# Side-chain replacements in a minibinder against a bacterial cupin

The target was a bacterial cupin domain-containing protein.

Target sequence: MRPTAAHLADTLGLQPHPEGGYYLETYRAAETMQTPRGARPACTAILFLVTEDSASRLHRLSSDELWVYQGGLPLELVTIAPDGELQRRVLGDLAELAAGQAGDREQAGEVSAGSPEGGRDWLAQSLVPAGSWQGARLAGGPHLPAARAWALVSCVVTPGFAFEDFEMGERDALLAAYPAHAELIRELT

Starting binder sequence: SRRELRKLLWRLWYELNRNHQQFRYRRRRRRRRGGSSSSSDSEEEAAEAAYRAIQEIAQALLRLLR

Predicted complex (target, then binder):
């Protein structure tokens, strides 16, 4: 039986994240690198859990962030580039596709495999460039009780995370900057 | 300002989580070595309760400041 989100968070030692969801930092490089913003760890990584009632609200970093799917329900990752371009991508379990699901294996590593009617295949990982607004929420899948509806990912940040590089989106400011995406912004602020 | 207060609360939340991660790491090392005492267990329970209380307060304040 699928564990509840609460049990999983407790078992893995995840704590609430300011953006939403639950996380645990699993890696912080001892080596540092110089950046225009000062010294940073070369790399940091977290486990991150998104639940039915706690999505990742829109935020941005001054470093690249790679999202890597680990398990659970599919996860929609949305980004708004500085120029306003919106992208929506779904992270999911490509091993299920390889185990006999329909799809094109040649595209499994970077892009969705196939495009069957009524759905989008999953990506194993997706990069969010520095400076893009990003957020995430569950992307459907089987109908489960809310307590058992979750998605788990790893997020890798390089240069590594520093709080000075992190900015939560402000609803009114985002609505003013990107009015074409008003509904999404209201849902993820 | 409200923006500055929100940033301070997010910074506090971030630092609390890092500190709590170190506390849990040291606890796991003690348990693997088999050296635990009843006073150590009481301190662990108190630390977890304090951490959760501070996290709940920080979350409530951030919701108020949205």
């Amino acid at each position: 039986m699928r564990p509840t989100a609460a049990h999983l968070a407790d078992t893995l030692g995840l704590q609430p994240h300011p953006e939403g969801g639950y996380y645990l930092e699993t890696y912080r490089a001892a080596e540092t690198m110089q950046t225009p913003r000062g010294a940073r760890p070369a790399c940091t990584a977290i486990l991150f859990l998104v639940t039915e009632d706690s999505a990742s609200r829109l935020h941005r970093l001054s470093s690249d962030e790679l999202w890597v799917y680990q398990g659970g329900l599919p996860l929609e990752l949305v980004t708004i580039a500085p120029d306003g371009e919106l992208q929506r991508r779904v992270l999911g379990d490509l091993a299920e596709l390889a185990a006999g699901q329909a799809g094109d294996r040649e595209q499994a590593g970077e892009v969705s495999a196939g495009s069957p009617e009524g759905g989008r295949d999953w990506l194993a990982q997706s990069l969010v460039p520095a400076g893009s607004w990003q957020g995430a929420r569950l992307a459907g899948g089987p109908h489960l009780p809310a307590a058992r509806a979750w998605a788990l990912v790893s997020c890798v940040v390089t240069p590594g995370f520093a709080f000075e590089d992190f900015e939560m989106g402000e609803r009114d400011a985002l609505l003013a900057a990107y009015p074409a995406h008003a509904e999404l912004i209201r849902e993820l602020t | 300002s409200r923006r500055e207060l929100r940033k301070l609360l997010w910074r506090l939340w971030y630092e609390l989580n890092r500190n709590h991660q170190q506390f849990r790491y040291r606890r796991r090392r003690r348990r693997r070595r088999g050296g635990s005492s009843s006073s150590s267990d009481s301190e662990e329970e108190a630390a977890e309760a304090a951490y959760r209380a501070i996290q709940e307060i920080a979350q409530a304040l951030l919701r108020l400041l949205r």

All structures and binding effects described here were computed rather than measured, and remain predictions however plausible they appear.

## 1. R6F, R18M, R24G and R66Q

Once R6F, R18M, R24G and R66Q were introduced together, the binder was predicted to bind more loosely than the starting design. On the binder's first helix, Arg6 had formed a salt bridge with target Glu170, Arg18 had lain near the like-charged target Arg28, and Arg24 had grazed target Gly13 and Gln15. The binder's terminal Arg66 had sat near target Arg57.

The variant could not be placed reliably on the target, so its contacts were unknown. Losing the salt bridge or putting a flexible glycine in the helix may have contributed, but no single replacement could be blamed. The starting design was retained.

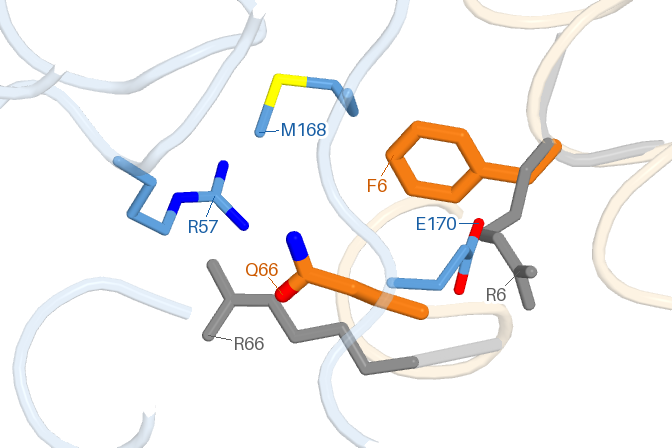
R66Q and R6F, overlaid on the earlier design's pose near target Arg57, Met168 and Glu170, with old side chains in gray, new ones in orange and target residues in blue. These views use one predicted model apiece and draw its polar contacts as dashes; the text follows the consensus of the predictions, so the two can differ.

## 2. R6F, W10R, N17E and R18Y

The binder carrying R6F, W10R, N17E and R18Y fell far short of the starting design in predicted binding. Besides changing Arg6 and Arg18, this variant removed two other first-helix residues. Trp10 had rested against target Pro18, Phe163 and Met168, while Asn17 had contacted target Gln15 and Tyr23 and hydrogen-bonded to the backbone of Pro16.

Again, no dependable binding arrangement emerged. A charged arginine may have been poorly suited to the nonpolar patch, and glutamate lacks asparagine's hydrogen-bond donor, but these effects could not be separated. None of the replacements was kept.

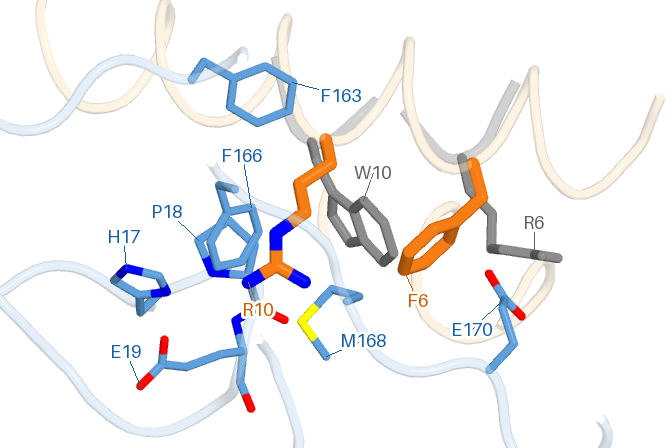
W10R and R6F, overlaid on the earlier design's pose near target Pro18, Phe163, Phe166, Met168 and Glu170.

## 3. R66Y

The R66Y variant looked like a worse binder than the starting design in the predictions. Replacing the arginine at the binder's C-terminus removed a positive charge near target Arg57, which would ordinarily relieve repulsion. However, the variant's position on the target was uncertain, and the contacts did not explain the decline. Arg66 was retained.

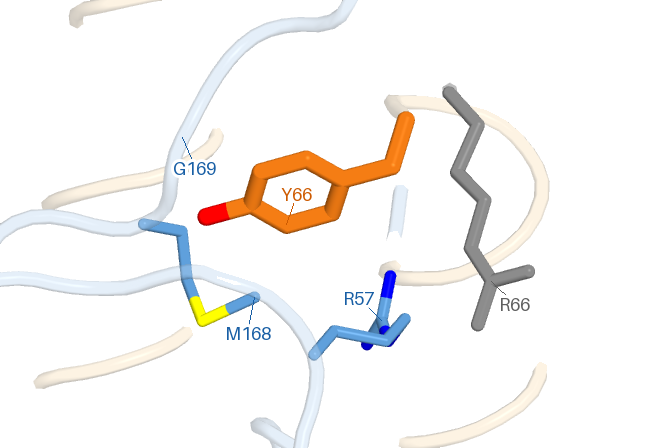
R66Y beside target Arg57, Met168 and Gly169.

## 4. R3P

Modelling R3P suggested essentially unchanged binding. Binder Arg3, at the start of the first helix, had only brushed target Glu170, and proline did the same. Proline is often tolerated in the first turn of a helix, which, together with the marginal contact, may explain the neutral result. The replacement was not carried forward.

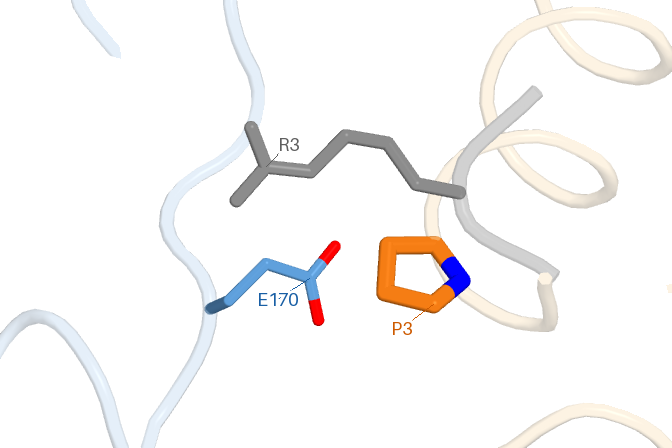
R3P beside target Glu170.

## 5. Y14F

Y14F was predicted to stabilize the complex. Binder Tyr14, midway along the first helix, had hydrogen-bonded to target Arg28 and lain against Phe161 and Phe163. Phenylalanine gave up the hydrogen bond but kept those aromatic contacts and also reached target His17, Pro18 and Phe166.

Removing the hydroxyl probably let the ring settle more fully into this largely nonpolar pocket, where close packing appeared to be worth more than the polar bond. This variant became the best design so far.

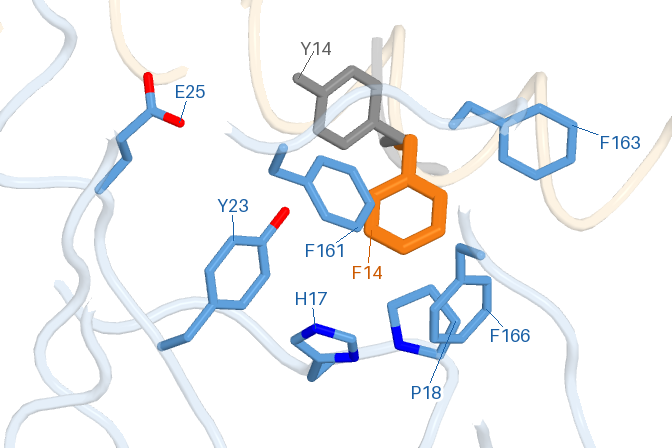
Y14F among target His17, Pro18, Tyr23, Phe161, Phe163 and Phe166.

## 6. W13M

With W13M added, binding would probably be much improved, according to the predictions. In the Y14F design, binder Trp13 had covered target Pro16, His17 and Pro18 and hydrogen-bonded to the Pro16 backbone. Methionine contacted only the prolines. Elsewhere, binder Phe14 gained contact with target Tyr23, and binder Gln59 with target Pro16.

A slimmer, flexible, nonpolar side chain may have fitted the prolines while allowing neighbouring residues to seat better. W13M joined Y14F in the best design so far.

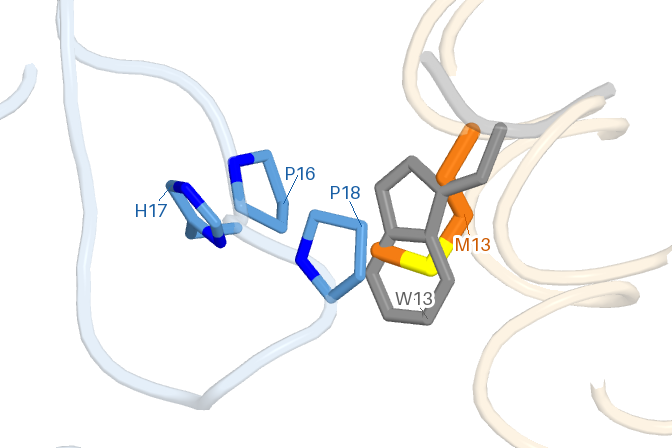
W13M beside target Pro16, His17 and Pro18.

## 7. Q59Y

Once Q59Y was introduced, the binder was predicted to hold the target far more loosely than the best design so far. Gln59, on the binder's second helix, had rested against target Pro16, and tyrosine did so too. Binder Gln55 lost its contact with that proline, while binder His20 gained a hydrogen bond to target Gln15.

The bulky ring may have crowded this region, although such modest contact changes did not account for the size of the decline. Gln59 was retained.

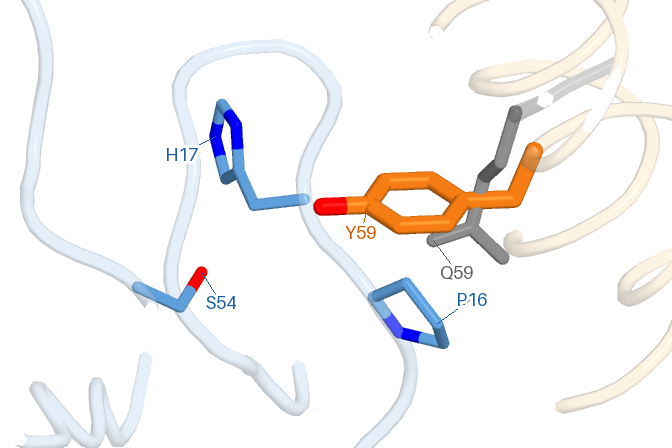
Q59Y near target Pro16, His17 and Ser54.

## 8. H20K

The binder carrying H20K greatly underperformed the best design so far in predicted binding. His20, on the binder's first helix, had made only glancing contact with target Gln15, whereas lysine lay against that residue and hydrogen-bonded to it. The contacts therefore did not explain the result, and an added hydrogen bond was no guarantee of a better design. His20 was retained.

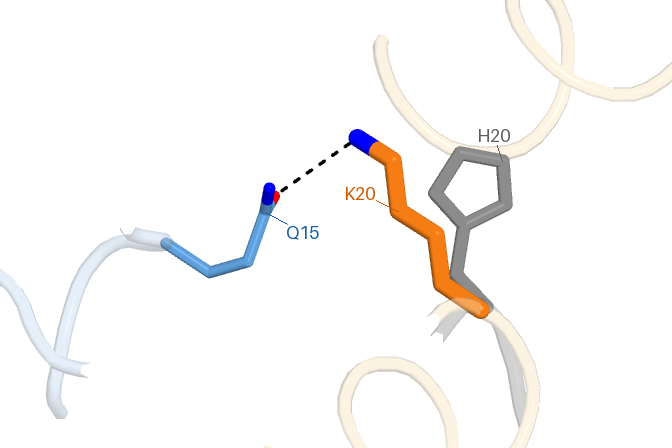
H20K beside target Gln15.

## 9. N17G

The N17G variant looked, in the model, like a far worse binder than the best design so far. Binder Asn17 had fitted against target Gln15 and Tyr23. It had hydrogen-bonded to Tyr23 and the Pro16 backbone, and to Gln15 through its own backbone. Glycine kept only faint contact with Gln15 and Tyr23.

Binder Gln21 picked up contacts with target Gln15 and the Tyr23 backbone, but binder Phe14 lost target His17 and Phe166. Asn17 thus appeared to be a polar anchor that also helped position the neighbouring ring, and glycine may additionally have loosened the helix. The variant was discarded.

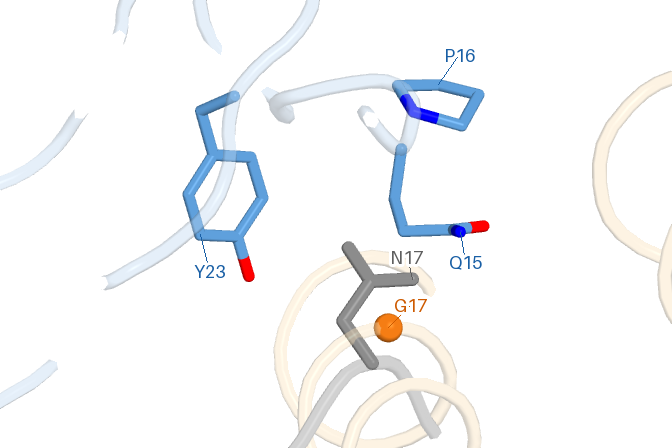
N17G beside target Gln15, Pro16 and Tyr23.

## 10. N17L

Modelling N17L suggested much poorer binding than for the best design so far. Leucine contacted target His17, Pro18 and Tyr23 but made none of asparagine's hydrogen bonds, and the binder shifted on the target. Binder Met13 lost target Pro16, binder Phe14 lost target Tyr23, and binder Gln21 lost its hydrogen bond to the target Glu25 backbone.

New contacts from binder Arg24, Tyr51 and Arg52 to target Gln15 or Pro16 apparently did not compensate. Leucine is close to asparagine in size and favors helices, so the two replacements at this position together pointed to a need for the amide's hydrogen bonds. Asn17 was retained.

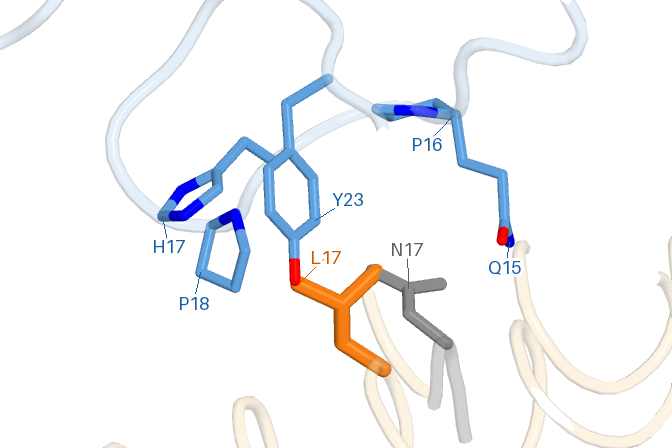
N17L among target Gln15, Pro16, His17, Pro18 and Tyr23.

## 11. Y51W

Y51W was predicted to destabilize the complex severely relative to the best design so far. Tyr51, on the binder's second helix, had skimmed target Gln15 and Pro16, and tryptophan made fuller contact with both. The larger ring may have been hard to accommodate, but the contacts gave no clear reason for the loss. Tyr51 was retained.

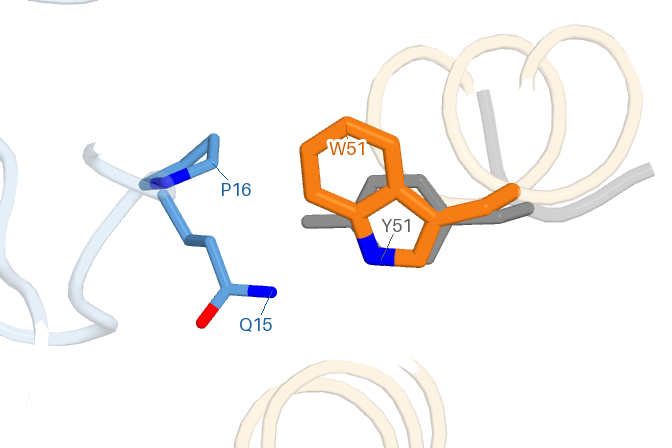
Y51W beside target Gln15 and Pro16.

## 12. R11I

With R11I, predicted binding was compromised relative to the best design so far. Arg11, on the binder's first helix, had lain against target Phe163 and formed a salt bridge with Glu164. Isoleucine kept only the Phe163 contact.

Binder Lys7 gained target Phe163, and binder Trp10 traded target Met168 for Pro16 and His17. Binder Arg6 lost its salt bridge with target Glu170, and binder Met13 lost target Pro16. A short, branched, uncharged side chain may have suited this acidic edge less well than a long, positive one. Arg11 was retained.

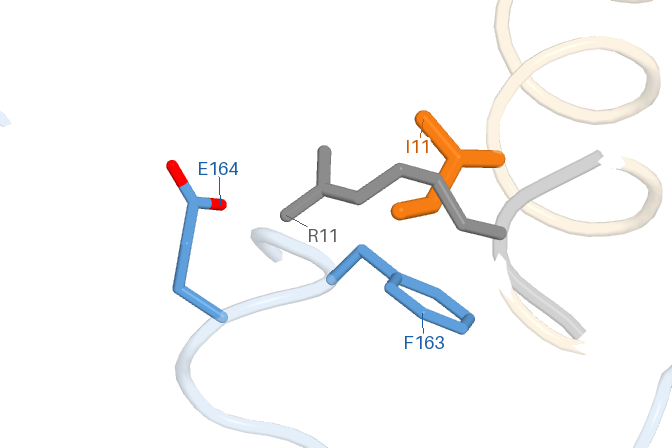
R11I beside target Phe163 and Glu164.

## 13. K7R, W10T, R11K and R63E

Once K7R, W10T, R11K and R63E were introduced together, the binder was predicted to bind more tightly than the best design so far. Binder Lys7 had scarcely reached target Phe163, whereas arginine lay against it and hydrogen-bonded to the backbones of Phe163 and Phe166. Binder Thr10 kept tryptophan's contacts with target Pro18 and Phe163 and exchanged Met168 for Phe166. Binder Lys11 stayed against target Phe163 without the Glu164 salt bridge, showing that this bridge was not indispensable. Binder position 63, on the second helix, made no persistent target contact with either side chain.

Elsewhere, binder His20 hydrogen-bonded to target Gln15, binder Leu62 met target Pro18, and binder Arg66 hydrogen-bonded to the target Thr189 backbone, while binder Gln55 lost target Pro16. The smaller threonine may have made room for Arg7, but no replacement could be credited individually. All four were carried forward.

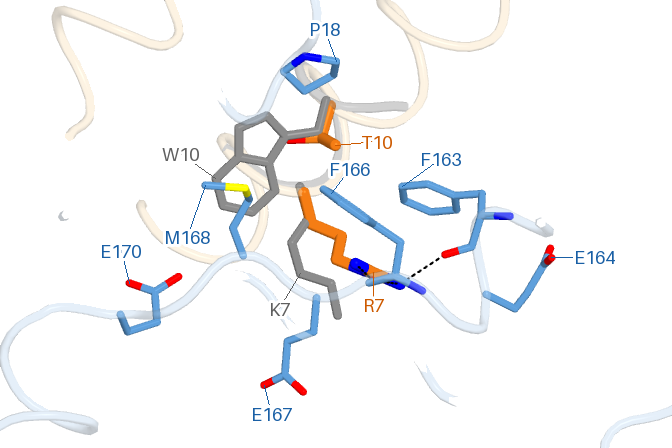
W10T and K7R near target Pro18, Phe163, Phe166 and Met168.

## 14. M13Q

The binder carrying M13Q underperformed the best design so far in predicted binding. Glutamine kept methionine's contact with target Pro18 but lost Pro16. Binder Phe14 also lost target Tyr23, binder His20 its hydrogen bond to target Gln15, and binder Arg52 its salt bridge with target Asp10.

Glutamine resembles methionine in length, so its polar tip was probably the poorer match for the prolines. Together with W13M, this suggested a preference for a side chain both slender and nonpolar. Met13 was retained.

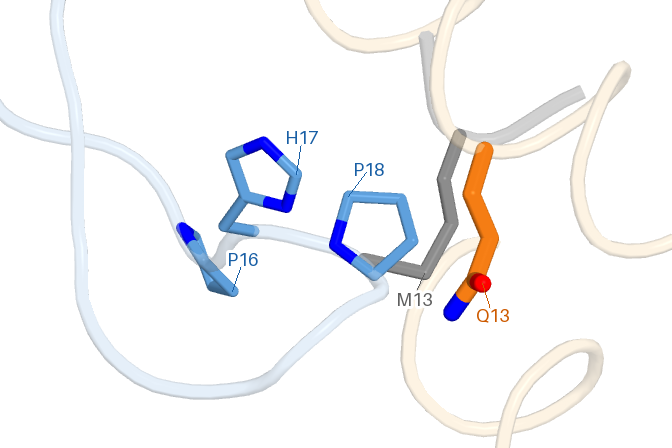
M13Q beside target Pro16, His17 and Pro18.

## 15. R18S

The R18S variant looked neither better nor worse than the best design so far in the predictions. Binder Arg18 had formed a salt bridge with target Glu25 while lying close to the like-charged Arg28. Serine made no lasting target contact, so the lost attraction and the relieved repulsion may have roughly cancelled. The replacement was not adopted.

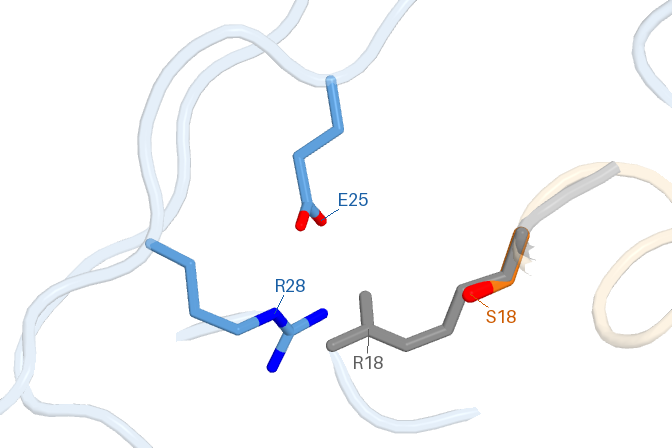
R18S near target Glu25 and Arg28.

## Final design and interface preferences

The best design overall was variant 13, which carried K7R, W10T, R11K, W13M, Y14F and R63E. It was predicted to bind far better than the starting design, and its interface was modelled with confidence.

Final binder sequence: SRRELRRLLTKLMFELNRNHQQFRYRRRRRRRRGGSSSSSDSEEEAAEAAYRAIQEIAQALLELLR

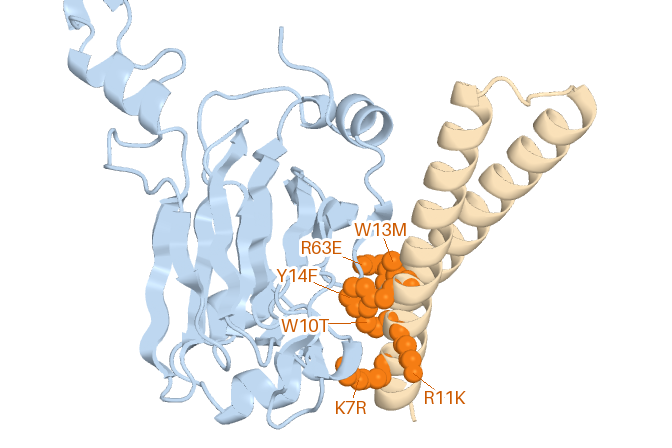
The whole final complex, with the target in pale blue, the binder in pale orange and side chains that differ from the start as orange spheres.

The predictions favored an interface centred on binder positions 13, 14 and 17. Position 13 suited a slim, nonpolar methionine against target Pro16 and Pro18. Position 14 suited a ring without a hydroxyl among target His17, Pro18, Tyr23, Phe161, Phe163 and Phe166. Position 17 suited asparagine, hydrogen-bonded to target Tyr23 and the Pro16 backbone.

Around target Phe163, the favored binder arrangement was Arg7, a small Thr10 and a long, positive residue at 11, although Arg7, Thr10 and Lys11 were tested only as a group with Glu63. Binder positions 3 and 18 tolerated the replacements tried. The predictions argued against tryptophan or glutamine at binder position 13, glycine or leucine at 17, isoleucine at 11 and lysine at 20. They also disfavored tryptophan at 51 and tyrosine at 59 or 66. Overall, they rewarded close nonpolar fit around an intact polar anchor more than added bulk or extra contacts.